# Tuning a nanobody against the thioesterase YigI

We began with a 115-residue nanobody set against one face of YigI, a bacterial medium/long-chain acyl-CoA thioesterase. Every complex here was modelled, and every outcome is a prediction rather than a measurement.

Target sequence: MSLTDDFKWVMNAPFLKLLGLEAVGVESGKVVSRLTVREDHHQQNGYVHAGVVGTMADHTAGAASATVMAEGFMPLTIEFKVNLLRPAVGRALVCEAKVLKAGKAVTVAESEVFAEDDNGEHKLVAKATVTLAVVPRR

Starting nanobody: QVQLQESGGGLVQAGGSLRLSCAVSGITSGFYVPYWYRQAPGKQRELVAIITVKGNTEYADSAKGRFTISRDNTKNTVYLQMDNLKPEDTAVYYCNAYYFLKRYWGQGTQVTVSS

A model of the two together, with the target as the first chain:
Amino acid sequence: MSLTDDFKWVMNAPFLKLLGLEAVGVESGKVVSRLTVREDHHQQNGYVHAGVVGTMADHTAGAASATVMAEGFMPLTIEFKVNLLRPAVGRALVCEAKVLKAGKAVTVAESEVFAEDDNGEHKLVAKATVTLAVVPRR
Amino acid sequence: QVQLQESGGGLVQAGGSLRLSCAVSGITSGFYVPYWYRQAPGKQRELVAIITVKGNTEYADSAKGRFTISRDNTKNTVYLQMDNLKPEDTAVYYCNAYYFLKRYWGQGTQVTVSS
């Protein structure tokens, strides 16, 4: 698996540093990401905020899309839909994204977000479909 | 093929120190999340420490202030420095690598702390 400069650029976004999101597994058309859950990720009832889950799903899909784009191109999200299937509770969140279709102008990807407990067990908490534009990187 | 090999366990007196090592092969250095777990006889396996891909560390309450997880990406090796050891730390210690939704386990190394 080779990592392009465009993929590395996508994974170094400042907002990801804020969230603590990092890649843990990269291959063509697939990326796994992880973040450690912190107190400031929580919503008012102690679950991980849907905004964190949604950002994770969207950005990991963008990273997966970047692995199949020509050098010098970047993904730009057009839309995504997230189904929140279970309250997000755990030590960490993990997301697997995979490219479903890599078109010339548009890429469609799918993300699944899991919560990890203290024993390392995963439960599915969200699933998303993400549509991304393929645009030149400036 | 992914392989993890722990070393550095042994018998140590209470108050002493040990450094565990976990040599990792079959995964590109810096693309997995290392964990240390331990399991004492008759008890469930418990988390000890985690080091993220970017080097941030997390510890179980029982390990905070006494244990330090680290990694050396040039050697693809993960470490657990254990200081001020107590008899309650006696266990088999396992390293674990999380990569692409899979967990890979070492065979474990015995740590025995005598009073």

Numbering runs sequentially along each chain, not by an antibody scheme. The nanobody lay mostly across the target's strands. CDR3 covered the target's Val24 to Glu27 and reached Glu116 and His122, CDR2 met its Glu22, Arg34 and Arg91, and CDR1 touched its Leu3, Val24, Arg34 and Glu116. Each round changed the best design so far, and the substitutions always belong to the nanobody.

## Round 1: F100L and L101I

In CDR3, Phe100 lay across the target's Gly25, Val26, Glu27, Lys30 and Val32, while Leu101 met Val32 and Glu96. Our calculations indicated that F100L with L101I was neutral toward complex formation, so we kept the starting design. Ile101 held the same partners, and Leu100 gave up Lys30 and Val32. Staying hydrophobic may have been enough.

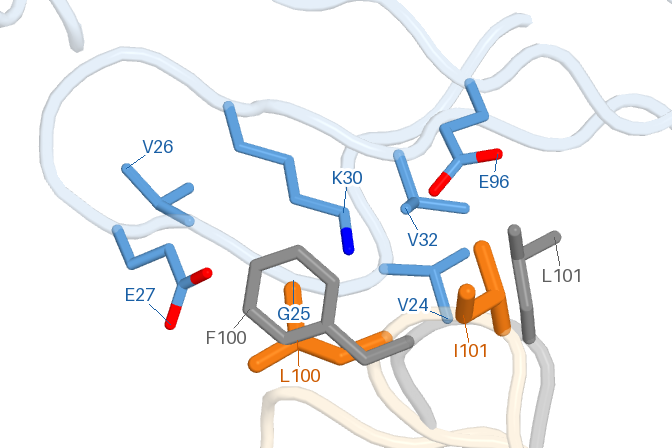
F100L and L101I near the target's Val24 to Glu27, Lys30, Val32 and Glu96, with old side chains gray, new ones orange and target residues blue. Here and below, any dashes link polar atoms that lie close in one sampled model; the description keeps to bonds found in a majority of the models.

## Round 2: T52D

Thr52, in CDR2, only grazed the target's Glu22, Arg34 and Thr36. As far as predicted binding went, T52D was detrimental, and we dropped it. No reliable placement of the nanobody emerged, so we can only infer a cause: perhaps a carboxylate sat badly near Glu22.

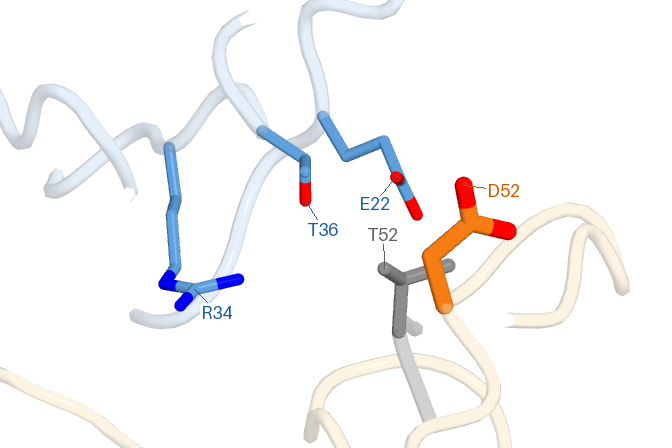
T52D with the target's Glu22, Arg34 and Thr36.

## Round 3: Y99S

Tyr99, in CDR3, rested against the target's Gly25. When Y99S was introduced, the predicted complex was about as tight as before, and we did not adopt it. Ser99 hydrogen-bonded to the backbone of the target's Val24, while its neighbours Tyr98 and Phe100 lost some packing. The ring appeared dispensable.

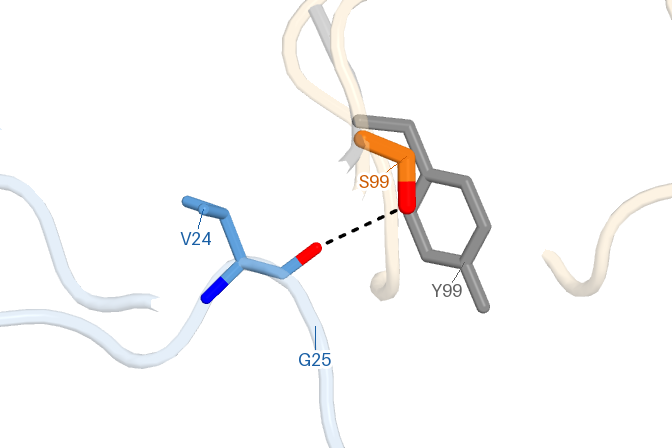
Y99S with the target's Val24 and Gly25.

## Round 4: E58Q

Glu58, in CDR2, formed salt bridges with the target's Arg34 and Arg91 and a hydrogen bond with Thr36. The E58Q change seemed to hurt predicted binding and was discarded. Gln58 still touched Thr36 and hydrogen-bonded to Arg91, but the salt bridges were gone. Glutamine has nearly the shape of glutamate, so the missing charge was the likely cause.

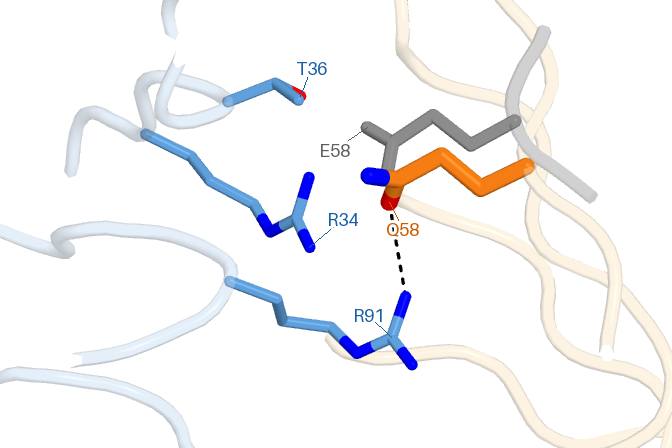
E58Q with the target's Arg34, Thr36 and Arg91.

## Round 5: Y32E

Tyr32, in CDR1, just brushed the target's Val24. Versus the best design so far, Y32E was predicted to bind about equally well, and we left it out. Glu32 was similarly peripheral. Hydrogen bonds appeared around the target's Asn119 and Gly120 and disappeared at Arg34 and Glu22, possibly an even trade.

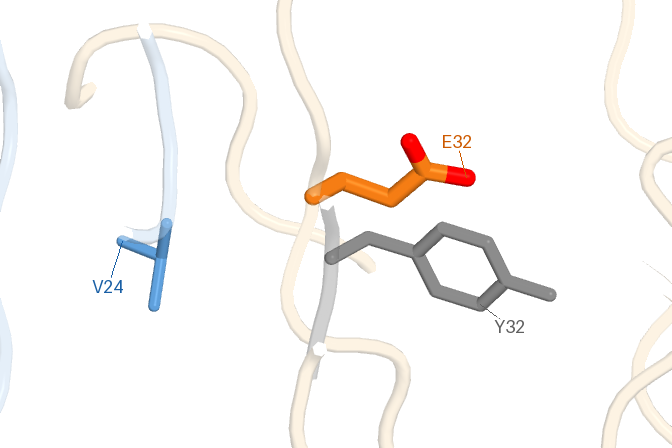
Y32E with the target's Val24.

## Round 6: F100Y

F100Y added a hydroxyl to the CDR3 ring spanning the target's Gly25 to Glu27, Lys30 and Val32. Our calculations indicated that it disfavored complex formation, so Phe100 stayed. Tyr100 hydrogen-bonded to the target's Val26 backbone but lost Lys30 and Val32. Leucine had lost those too without an evident penalty, so the polar hydroxyl itself may have been the trouble.

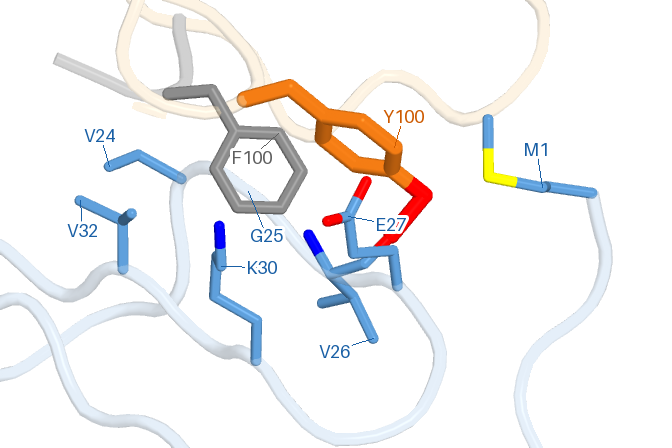
F100Y with the target's Val24 to Glu27, Lys30 and Val32.

## Round 7: T52I

T52I put a larger, nonpolar side chain where Thr52 skimmed the target's Glu22, Arg34 and Thr36. For predicted binding it was strongly detrimental, and we rejected it. The model again gave no trustworthy arrangement. Since aspartate had also fared poorly, this polar spot probably suited threonine's small size and neutral hydroxyl.

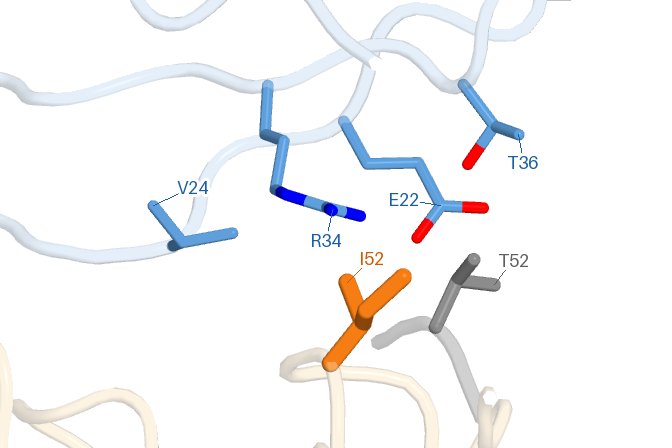
T52I with the target's Glu22, Val24, Arg34 and Thr36.

## Round 8: R103E

Arg103, in CDR3, made a salt bridge with the target's Glu116 and lay against Gly120, hydrogen-bonding to its backbone. With R103E introduced, the complex was predicted to be weaker, so the arginine remained. The binding geometry became uncertain, but reversing the charge presumably turned attraction to Glu116 into repulsion.

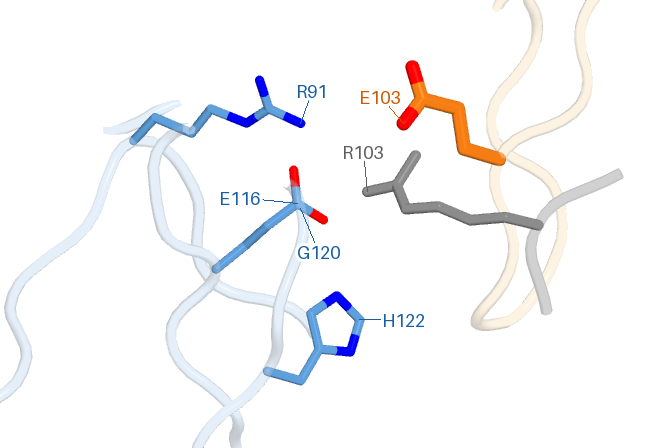
R103E with the target's Arg91, Glu116, Gly120 and His122.

## Round 9: F31L

Phe31, in CDR1, leaned on the target's Leu3. The F31L change seemed to help predicted binding, and we carried it forward. Leu31 left Leu3 and sat lightly beside the target's Ala23 to Val26. Such faint contacts do not explain the gain, although a smaller side chain may have fitted this strand more easily.

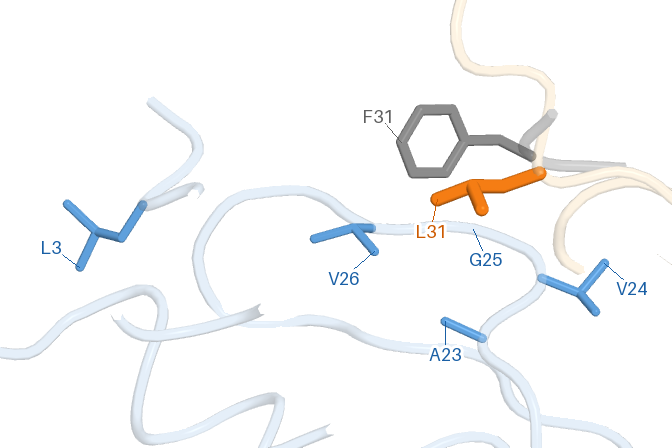
F31L with the target's Leu3 and Ala23 to Val26.

## Round 10: V33D

Val33, in CDR1, now nestled against the target's Val24 and Arg34. Versus the best design so far, V33D was predicted to bind far worse, and we set it aside. No dependable complex emerged. A nearby arginine might seem to invite aspartate, but burying a charge beside Val24 probably cost more than any pairing could repay.

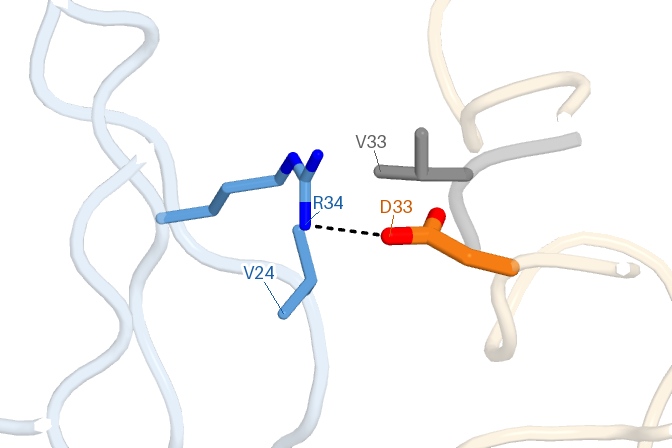
V33D with the target's Val24 and Arg34.

## Round 11: E58D

E58D shortened the CDR2 acid, which at this stage hydrogen-bonded to the target's Thr36 and paired with Arg91. Our calculations indicated that it favored complex formation, and it joined F31L. Asp58 kept the Arg91 salt bridge and released Thr36, while the nanobody's Tyr37 gained contact with the target's Asn119. Taken with E58Q, this suggested that charge mattered most, and the shorter chain may have supplied it with less flexibility to lose.

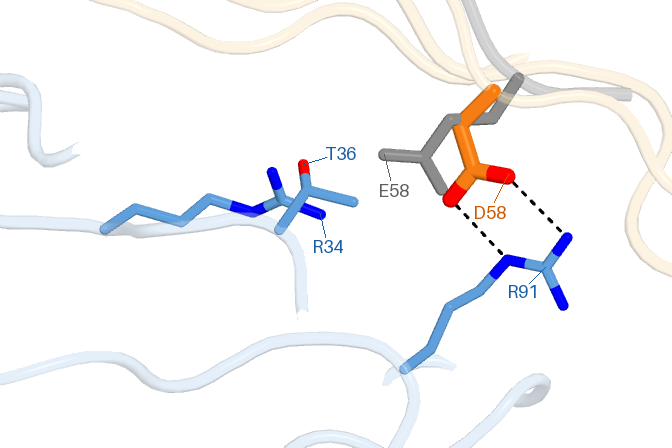
E58D with the target's Arg34, Thr36 and Arg91.

## Round 12: Y99H

Y99H swapped the CDR3 ring lying on the target's Gly25 for a smaller one. As far as predicted binding went, it was neutral and was not retained. Like serine, His99 hydrogen-bonded to the target's Val24 backbone, while the nanobody's Tyr37 lost Asn119. The position again looked tolerant.

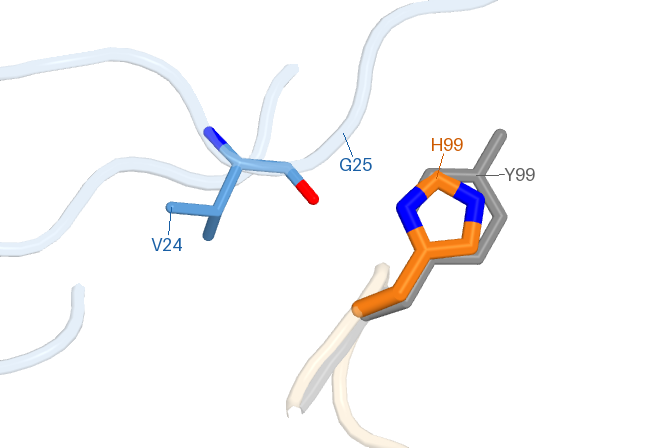
Y99H with the target's Val24 and Gly25.

## Round 13: S29T

Ser29, in CDR1, had no lasting contact with the target. When S29T was introduced, the predicted complex was essentially no different, and we kept serine. Thr29 found no regular partner either, so its extra methyl presumably had little to act on.

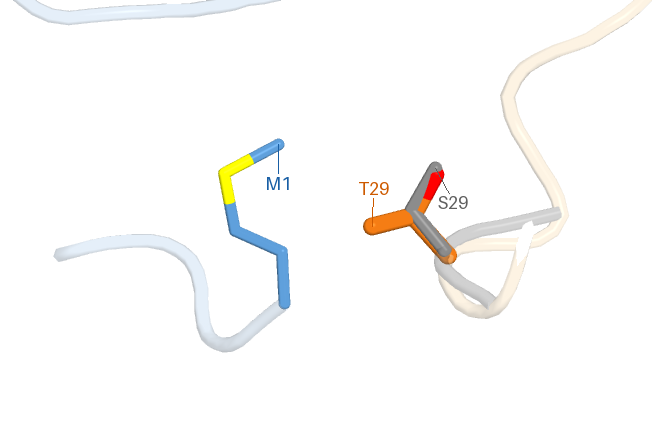
S29T with the target's Met1.

## Round 14: S29N and Y35V

In CDR1, Ser29 was unengaged, whereas Tyr35 hydrogen-bonded to the target's Arg34 and Glu116. Together, S29N and Y35V seemed to hurt predicted binding badly, and both were dropped. Asn29 reached the target's Leu3, but Val35 lost its grip on the target, and contacts shifted elsewhere. Losing the tyrosine's hydrogen bonds was a plausible cause, though the pairing prevented us from isolating it.

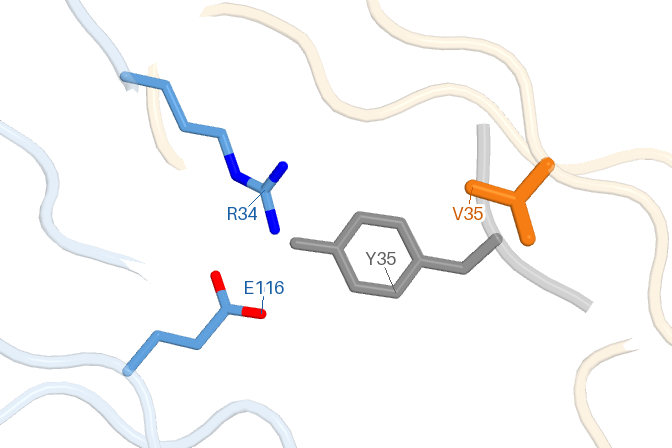
Y35V with the target's Arg34 and Glu116.

## Round 15: Y98L and Y99H

In CDR3, Tyr98 touched the target's Val24, Val94 and His122, and Tyr99 touched Gly25. Versus the best design so far, Y98L with Y99H was predicted to bind far better, and we adopted both.

Leu98 kept only His122, and His99 bonded to the Val24 backbone. Meanwhile the nanobody's Leu31 settled onto the target's Val24 and Val26, and Leu101 reached Phe114. Because Y99H alone had been neutral on the same design, the gain pointed to Y98L, by itself or in concert with histidine. Less bulk may have let the loops seat more closely.

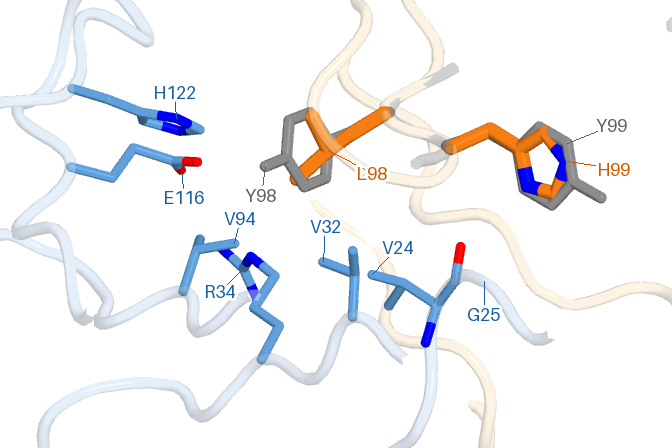
Y98L and Y99H with the target's Val24, Gly25, Val94 and His122.

## Round 16: K54Y

Lys54, in CDR2, touched the target's Glu22 and made a backbone hydrogen bond with it. Our calculations indicated that K54Y was neutral toward complex formation, so lysine stayed. Tyr54 preserved both interactions, which suggested that the backbone mattered more here than the positive charge.

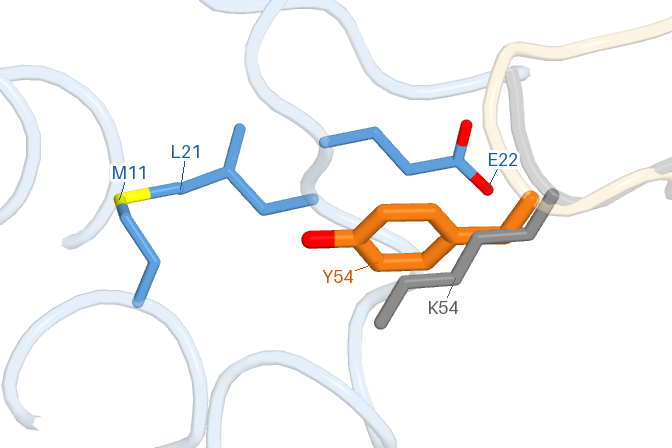
K54Y with the target's Met11, Leu21 and Glu22.

## Round 17: V33A and Y35F

In CDR1, Val33 rested on the target's Arg34, and Tyr35 hydrogen-bonded to Arg34 and Glu116. For predicted binding, V33A with Y35F was detrimental, and we kept neither. Ala33 scarcely reached the target, while Phe35 touched both partners without hydrogen bonds. The nanobody's Tyr59 also lost its backbone bond to the target's Arg91. Either substitution could have been responsible.

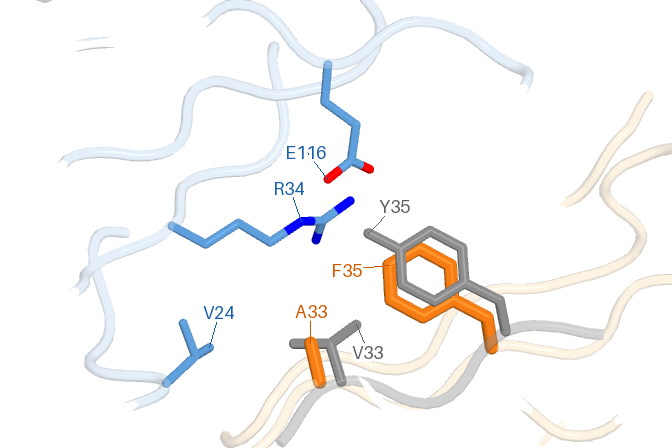
V33A and Y35F with the target's Val24, Arg34 and Glu116.

## Round 18: L31Y and I50L

Leu31, in CDR1, lay against the target's Val24 and Val26, while Ile50, in CDR2, grazed Arg34 and Arg91. When L31Y and I50L were introduced, the predicted complex was weaker, and we discarded them. Tyr31 added the target's Phe7 and Ala23, Leu50 remained marginal, and Tyr59 again lost its bond to Arg91. A ring at position 31 may have been too bulky, consistent with F31L, but I50L could also have contributed.

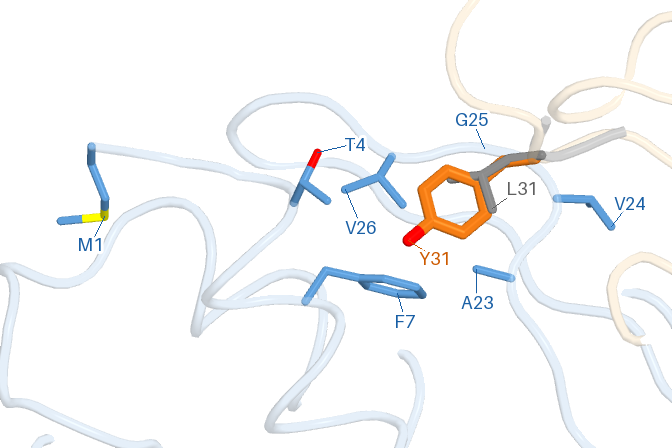
L31Y with the target's Phe7 and Ala23 to Val26.

## The design we arrived at

The best design overall came from round 15 and carried F31L, E58D, Y98L and Y99H. It was predicted to bind far better than the start, with a confidently modelled interface.

Final nanobody: QVQLQESGGGLVQAGGSLRLSCAVSGITSGLYVPYWYRQAPGKQRELVAIITVKGNTDYADSAKGRFTISRDNTKNTVYLQMDNLKPEDTAVYYCNALHFLKRYWGQGTQVTVSS

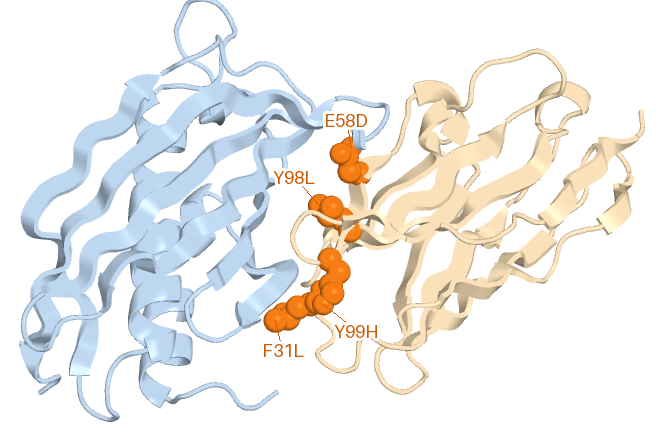
The whole final complex, with the target pale blue, the nanobody pale orange and side chains that differ from the start as orange spheres.

## What YigI wanted from a binder

The predictions favored moderately sized hydrophobic side chains on the nanobody: Leu31 against the target's Val24 and Val26, Val33 against Arg34, and Leu98, alongside His99, against His122. Phe100 and Leu101 covered the surface around the target's Val32, and tolerated a joint swap to leucine and isoleucine.

They also favored matched charges, with the nanobody's Asp58 facing the target's Arg91 and its Arg103 facing Glu116. Tyr35, bridging the target's Arg34 and Glu116, looked worth keeping, though it was never changed alone. So did Thr52, which ended up hydrogen-bonded to the target's Glu22. Nanobody positions 29, 32, 54 and 99 accepted the single substitutions tried.

The predictions argued against an acid at nanobody positions 33, 52 or 103, extra hydrophobic bulk at 52, a hydroxyl on the ring at 100, and losing the charge at 58. On this face, they favored fit and complementary charge over sheer size.